The target is a bacterial bifunctional deaminase-reductase C-terminal domain-containing protein from Micrococcales.

Target sequence: MSTVSAGFSVSLDGFVADEKDDISALYGWMVGAVQQDTELDDMEYTDQGKDANEARSAAFGAIVSGRRTFDLAKGWGGQHPLGVPVVILTHEVPTEWANDGKPFTFVTGGVAEAVAKAKEIAGDDTVAVCGPDVMRQCLEEGLLDEIGVDLVPTLLGKGVPFFAGEGPVQLEKVSADDADGVTHLRYRVVR

Starting binder: QREKVTKKEFKFLQKVIKKYRNGEKVTKKELKIAEEITEIMFKLSKDLYFLEQLEIILQAIKEEQ

In silico complex, binder last:
């Protein structure tokens, strides 16, 4: 039974990307933020097993992604960087990718078909939903189980909104963990 | 696997992106290092949306090589 999950770094004012591609505004927290100890080049061990989602990039058994992201990434050169199969939600299967043996599955029947296919691939592992638009579609169809947010202490003023769908959508807090000014939130979607 | 990206590595990645945005040439060696840093970031974060946007930028740099 796969869990269907979406995760983002989000600005305090609700954006998941800015218009300027300034990676430090939302993602600077990945830099040794806990200690700022640049002498430690080693992997700083935390209990990766406690956070199965983080310790397990491999705990993602499949990714559901939009067609635009796939096209702009040029299919990630033939394999997603996590090494996980990707189900691409599209209106039409791209001919240059048909029958090429890559770990991509194209689905034209809508987000419910994409999630069902991703669950078949993932087995008991997590299905990761990539992007706010796919997340919104999953929410609209009652397909999303969990939302993870790294709440970054910045105001972007504009950008790609975290959620632009019909609400309200009720969430139940699973956890909140504060580390160096970033709050890591996990929510379960109430159905 | 690594828990964090070092400050030096993150600054290097920022430099590569900035060079590209400014029209400066990014060498093949610089691009390879930026790609390696980005792979580490994928393993550290469940935030696939940002990291896939970063991959788009790196792919664009690669195509200009």
């Amino acid at each position: 039974m796969s869990t269907v999950s979406a995760g983002f770094s989000v600005s305090l004012d609700g954006f998941v990307a800015d218009e300027k591609d300034d990676i430090s505004a939302l993602y600077g927290w990945m830099v040794g933020a806990v200690q700022q100890d640049t002498e430690l080049d080693d992997m700083e061990y935390t209990d990766q097993g406690k956070d199965a989602n983080e310790a397990r990039s491999a705990a993602f058994g499949a990714i559901v992604s939009g067609r635009r992201t796939f096209d702009l990434a040029k299919g990630w050169g033939g394999q997603h960087p996590l090494g996980v199969p990707v189900v691409i939600l599209t209106h039409e299967v791209p001919t240059e990718w048909a029958n090429d043996g890559k770990p991509f599955t194209f689905v034209t029947g809508g987000v419910a078909e994409a999630v069902a296919k991703a669950k078949e691939i993932a087995g008991d592992d997590t299905v990761a939903v990539c992007g706010p638009d796919v997340m919104r579609q999953c929410l609209e169809e009652g397909l999303l189980d969990e939302i993870g947010v790294d709440l970054v202490p910045t105001l972007l003023g504009k950008g790609v909104p975290f959620f632009a769908g019909e609400g309200p959508v009720q969430l139940e807090k699973v956890s909140a963990d504060d580390a160096d000014g970033v709050t890591h939130l996990r929510y379960r979607v109430v159905r | 696997q690594r828990e964090k990206v070092t400050k030096k590595e993150f600054k290097f990645l920022q430099k590569v992106i900035k060079k590209y945005r400014n029209g400066e040439k990014v060498t093949k060696k610089e691009l390879k290092i930026a790609e390696e840093i980005t792979e580490i970031m994928f393993k550290l974060s469940k935030d696939l949306y940002f990291l896939e946007q970063l991959e788009i930028i790196l792919q664009a740099i690669k195509e200009e090589q």

Nothing here was measured; every structure and every effect on binding is a computed prediction.

The first step combined F42Y, Y49R, F50I and Q59L, and the variant was predicted to perform worse than its parent, the starting design. In the parent, binder F42 lay against target H80, P81 and L82, Y49 against target F8, V16, G131 and P132, and F50 against target I23 and Y27. Q59 only grazed target A73. The variant could not be placed reliably, so disturbing these aromatic contacts is a plausible but unproven cause.

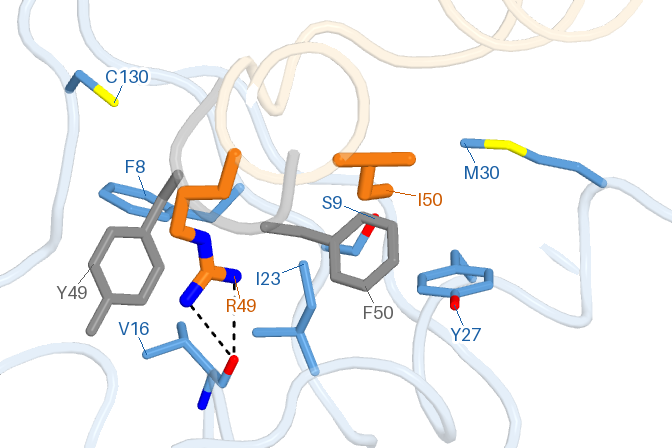
Y49R and F50I near target F8, V16, I23 and Y27, with old side chains gray, new ones orange and target residues blue. These views use one predicted model apiece and draw its polar contacts as dashes; the text counts only contacts that most of the models share.

V5W with I56V produced looser predicted binding. Binder V5, in a loop, had formed backbone hydrogen bonds with target M30 and G32, while I56 in helix 3 rested on target L72 and A73. No dependable pose emerged. Tryptophan may have crowded the loop, or the shorter valine may have left a gap.

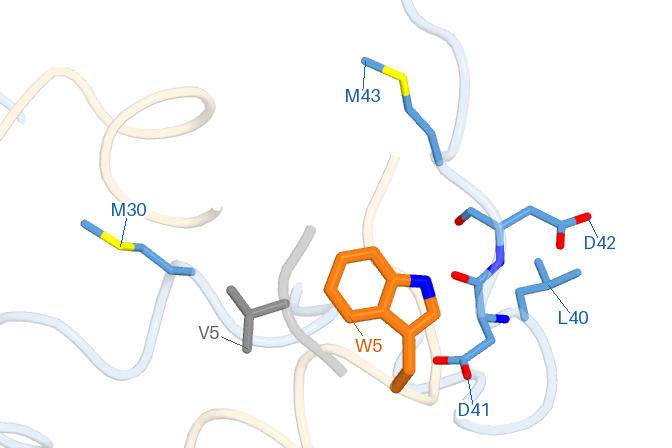
V5W near target M30, L40 and M43, with the variant laid onto the parent's pose.

With R2Q and K43H, engagement with the target likely remained steady. Position 2 made no lasting contact in either form. In helix 2, K43 had brushed target S57, whereas H43 lay against target N53 and R56. The added contact brought no evident gain, and the parent was retained.

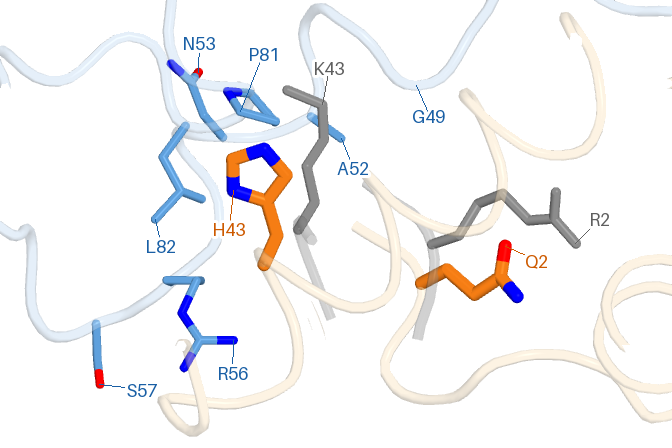
K43H and R2Q, with target N53, R56 and S57 among the residues drawn.

In the V5T, R21V variant, the predicted hold on the target was weaker. Threonine put a hydroxyl at the loop position that bonded to the target's backbone, and valine could not maintain the salt bridge from binder R21 to target D21. With the pose uncertain, neither edit could be singled out.

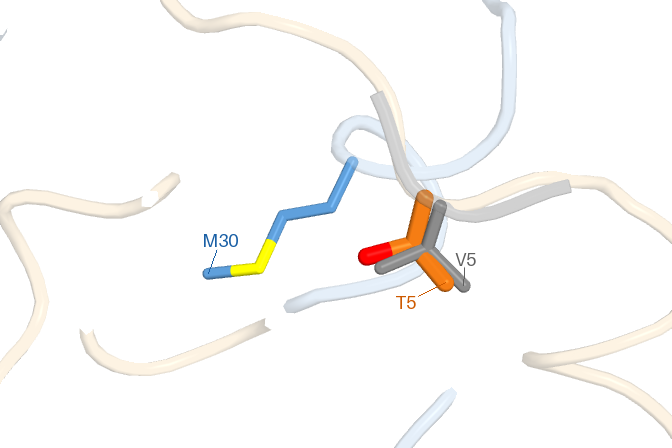
V5T beside target M30, with the variant laid onto the parent's pose.

Edited by E39L and Y49D, the binder was expected to bind more strongly. E39 had made no steady contact, while L39 lightly touched target A52, A55, R56, P81 and L82. D49 kept only target F8 from the tyrosine's broad contact. The pose shifted: binder F42 reached target F60, E52 hydrogen-bonded to target W76 and Q59 settled on target A73, although E63 lost its salt bridge to target K74. A smaller residue at 49 and a nonpolar one at 39 may have let the helices seat better. This variant became the parent.

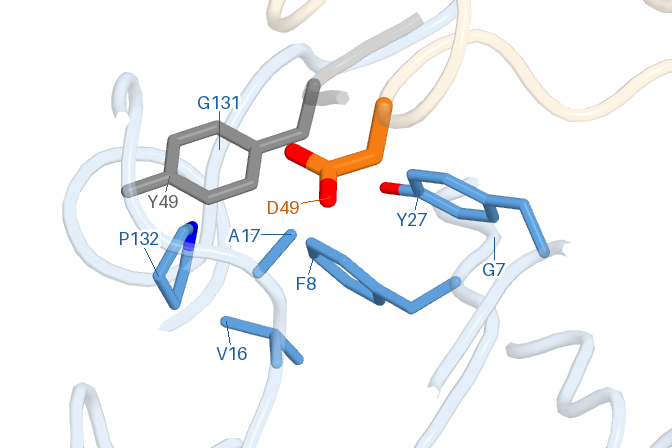
Y49D among target F8, V16, G131 and P132.

The next step, T6S with E63D, was predicted to perform worse against the target. S6 still skimmed target V31 but no longer Q36, and D63 formed a salt bridge with target K74. Elsewhere, binder V5 lost its packing against target M30, and Q59 against target W76. Those losses may have outweighed the new ion pair.

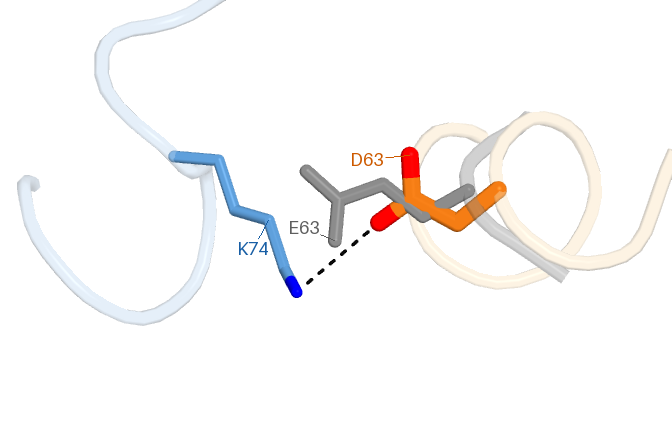
E63D beside target K74.

V5A, F12L, D47E and L48A together gave much looser predicted binding, with no trustworthy pose. Three edits reduced hydrophobic side chains: V5 had touched target M30 and V31, F12 target L40, and L48 target F60, I63 and C130. The fourth lengthened D47, which had hydrogen-bonded to target S9. Lost nonpolar surface and a misplaced carboxylate could both have contributed.

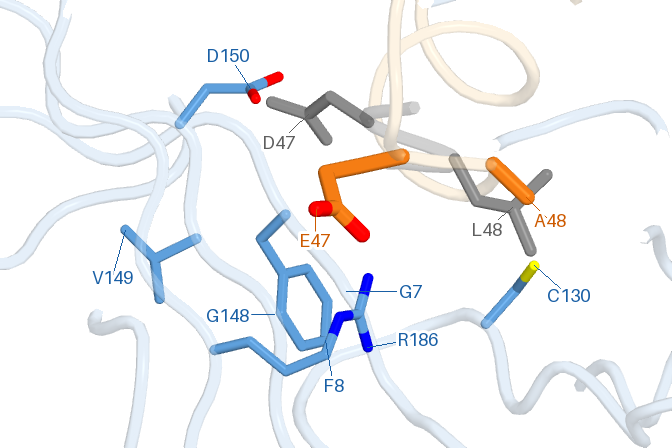
D47E and L48A near target G7, F8, C130 and D150.

Q14I with E63D likely left engagement about the same. In helix 1, Q14 had touched target I23, whereas I14 met target S24 and Y27; D63 again paired with target K74. The pose moved, bringing binder F42 onto target H80 and P81 but separating V5 from target M30. Gains and losses apparently balanced, and the parent stood.

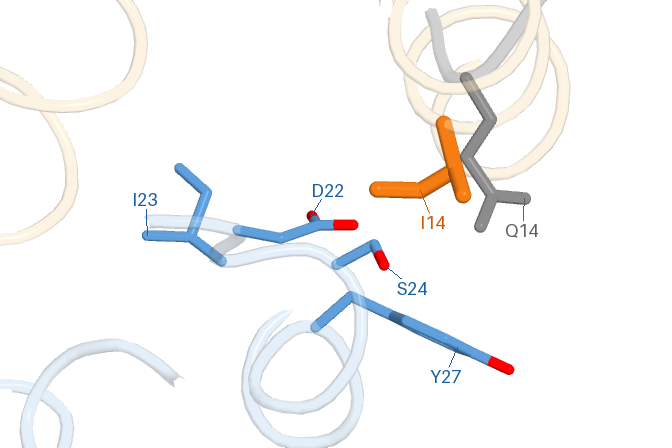
Q14I near target I23, S24 and Y27.

With V5L, T6S, K43D and Q53R, the modelled hold was stronger. L5 preserved the backbone bonds to target M30 and G32, and S6 rested on target Q36. Reversing the charge at 43 exchanged a salt bridge to target E54 for one to target R56. R53 lay against target A17, where Q53 had bonded to the backbone of target E19. No edit could take sole credit, and T6S had earlier belonged to a losing pair. All four passed into the new parent.

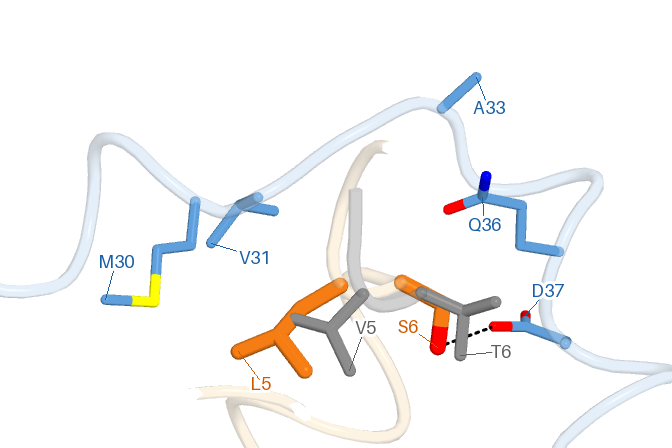
V5L and T6S near target M30, V31 and Q36.

Given E9I and E63R, the binder was expected to bind far less strongly. I9 added target V34 to the existing contact with target L40, but R63 placed a positive charge beside target K74. Binder K4 also lost its contacts with target V31 and G32 and its salt bridge to target D180. Repulsion at one site and a loosened loop at another may explain the drop.

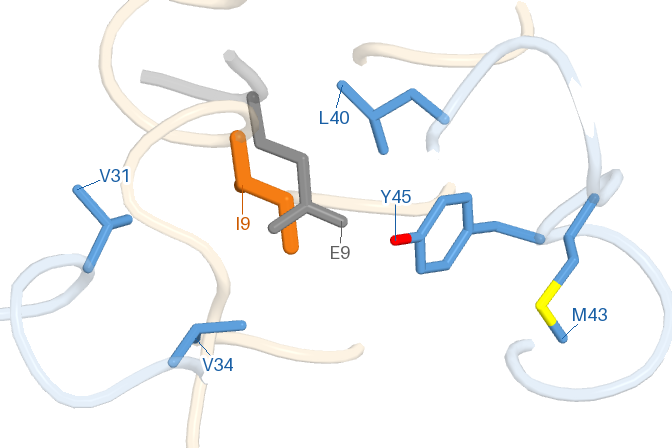
E9I near target V34 and L40.

The variant carrying K4R, F10K, I40T and I56V performed far worse in the prediction and found no reliable pose. K4 had bonded to the backbone of target W29 and paired with target D180; arginine kept the charge but changed its geometry. F10K put a charge where a ring had covered target Y27, G28 and V31. I40 had only brushed target R56, and I56V again shortened the side chain facing target L72 and A73. Their separate costs remained unknown.

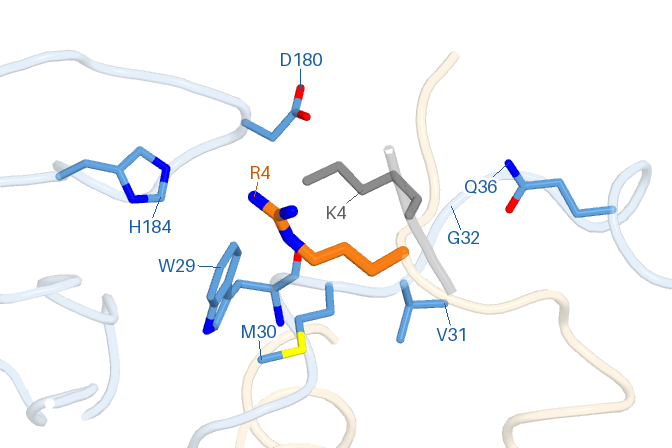
K4R near target W29, G32 and D180, with the variant laid onto the parent's pose.

K4E with M41I produced much looser computed binding, again without a credible pose. Glutamate replaced the partner of target D180 with a like charge, and a branched isoleucine replaced the flexible methionine lying on target Y27 and M30. Either could have unseated the binder.

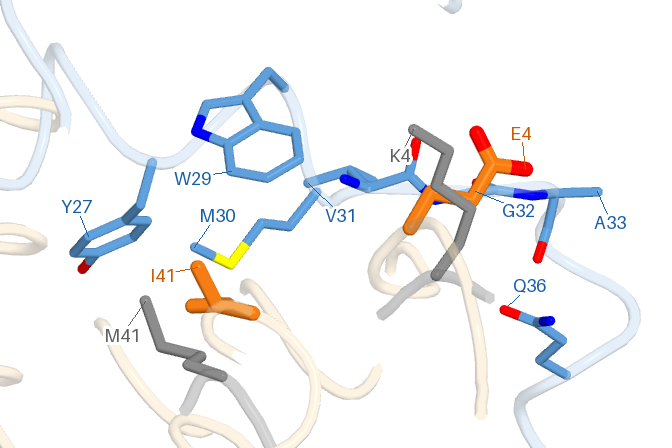
K4E and M41I near target Y27, W29, M30 and G32, with the variant laid onto the parent's pose.

After R21K and E55Q, engagement likely faded. R21 had no steady contact in this parent, whereas K21 formed a salt bridge with target D22. Q55 kept target P81 but lost W76. Binder K8, K32 and I33 gained contacts with target E39, Y45 and M43 respectively, so the contacts did not readily explain the decline.

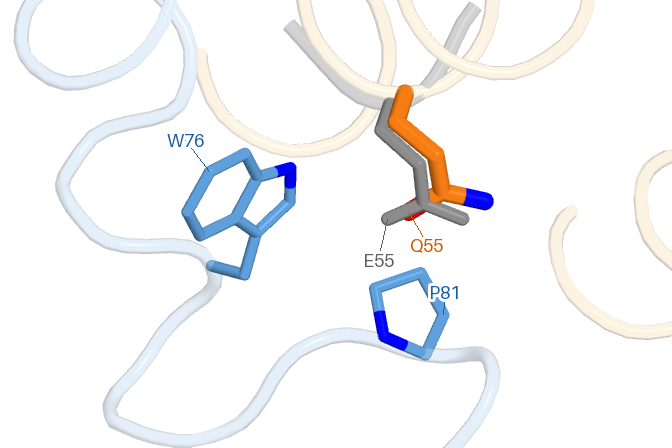
E55Q beside target W76 and P81.

In the L5E, D43N variant, the predicted hold was far weaker. E5 lost the backbone bonds to target M30 and G32, and neutral N43 merely grazed target R56, its former salt-bridge partner. The pose shifted, and binder K4 left target D180. New contacts from helix 1 to target Y27 and M30 evidently did not compensate.

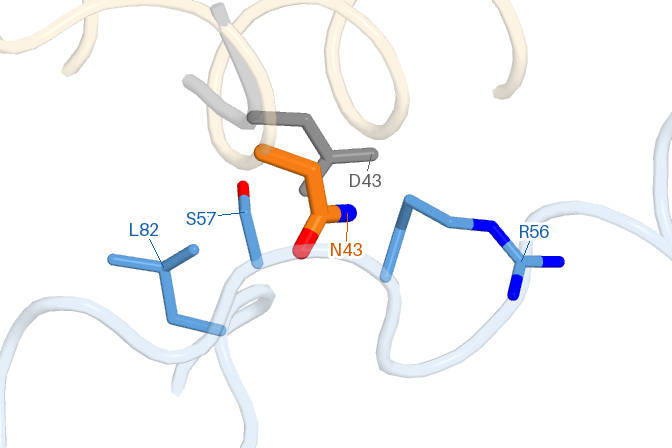
D43N near target R56, S57 and L82, with the parent laid onto the new pose.

Edited by L44I and K46G, the binder was expected to bind more strongly. I44 kept the contact with target M30 and added target W29. Position 46 barely reached target F60 before or after, though glycine may have eased the turn between helices 2 and 3. Their shares could not be separated, and both were carried forward.

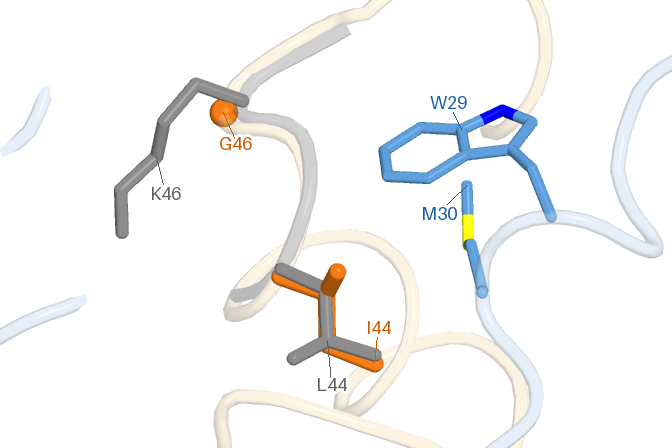
L44I and K46G, with target W29 and M30.

The combination of D49Y, F50I, R53E and E55T was predicted to perform worse than the parent. Y49 regained target V16, G131 and P132, I50 traded target M30 for I23, E53 left target A17, and T55 added target W76. However, binder E52 lost its hydrogen bond to target W76, and Q59 also withdrew from that ring. As the reverse of the earlier Y49D step, this suggested that tyrosine at 49 may hinder the seating of helix 3, though that edit was never tested alone.

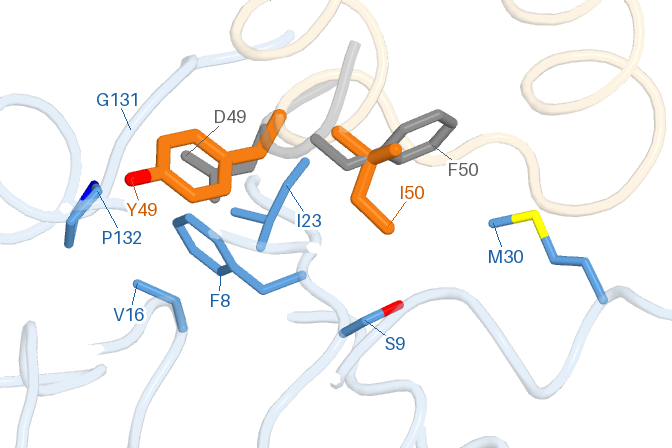
D49Y and F50I near target F8, V16, I23, M30 and P132.

The best design overall was therefore the one completed by L44I and K46G, which also carried V5L, T6S, E39L, K43D, Y49D and Q53R. It was predicted to bind far better than the start, with a confidently modelled interface.

Final binder: QREKLSKKEFKFLQKVIKKYRNGEKVTKKELKIAEEITLIMFDISGDLDFLERLEIILQAIKEEQ

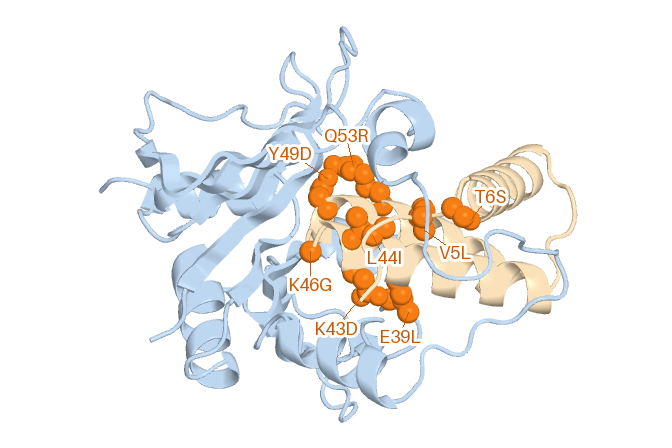
The whole final complex, with the target pale blue, the binder pale orange and side chains that differ from the start as orange spheres.

The predictions favor a binder whose N-terminal loop lies along target W29 to G32, with lysine at 4 reaching target D180 and a medium aliphatic residue at 5 making backbone hydrogen bonds. They favor hydrophobic cover from binder F10, M41, I44 and F50 over target Y27 to V31, from F42 and L48 around target F60, and from I56 on target L72 and A73. The preferred polar contacts are aspartate at 43 facing target R56 and glutamate at 52 bonding to target W76 and H80. Leucine at 39, glycine at 46 and aspartate at 49 accompanied gains.

Because edits came in groups, the cautions are inferences: avoid acidic residues at 4 or 5, a positive charge at 63 beside target K74, bulky residues at 49, and smaller or charged replacements for the main hydrophobic side chains. An added salt bridge or broader contact did not by itself ensure better predicted binding.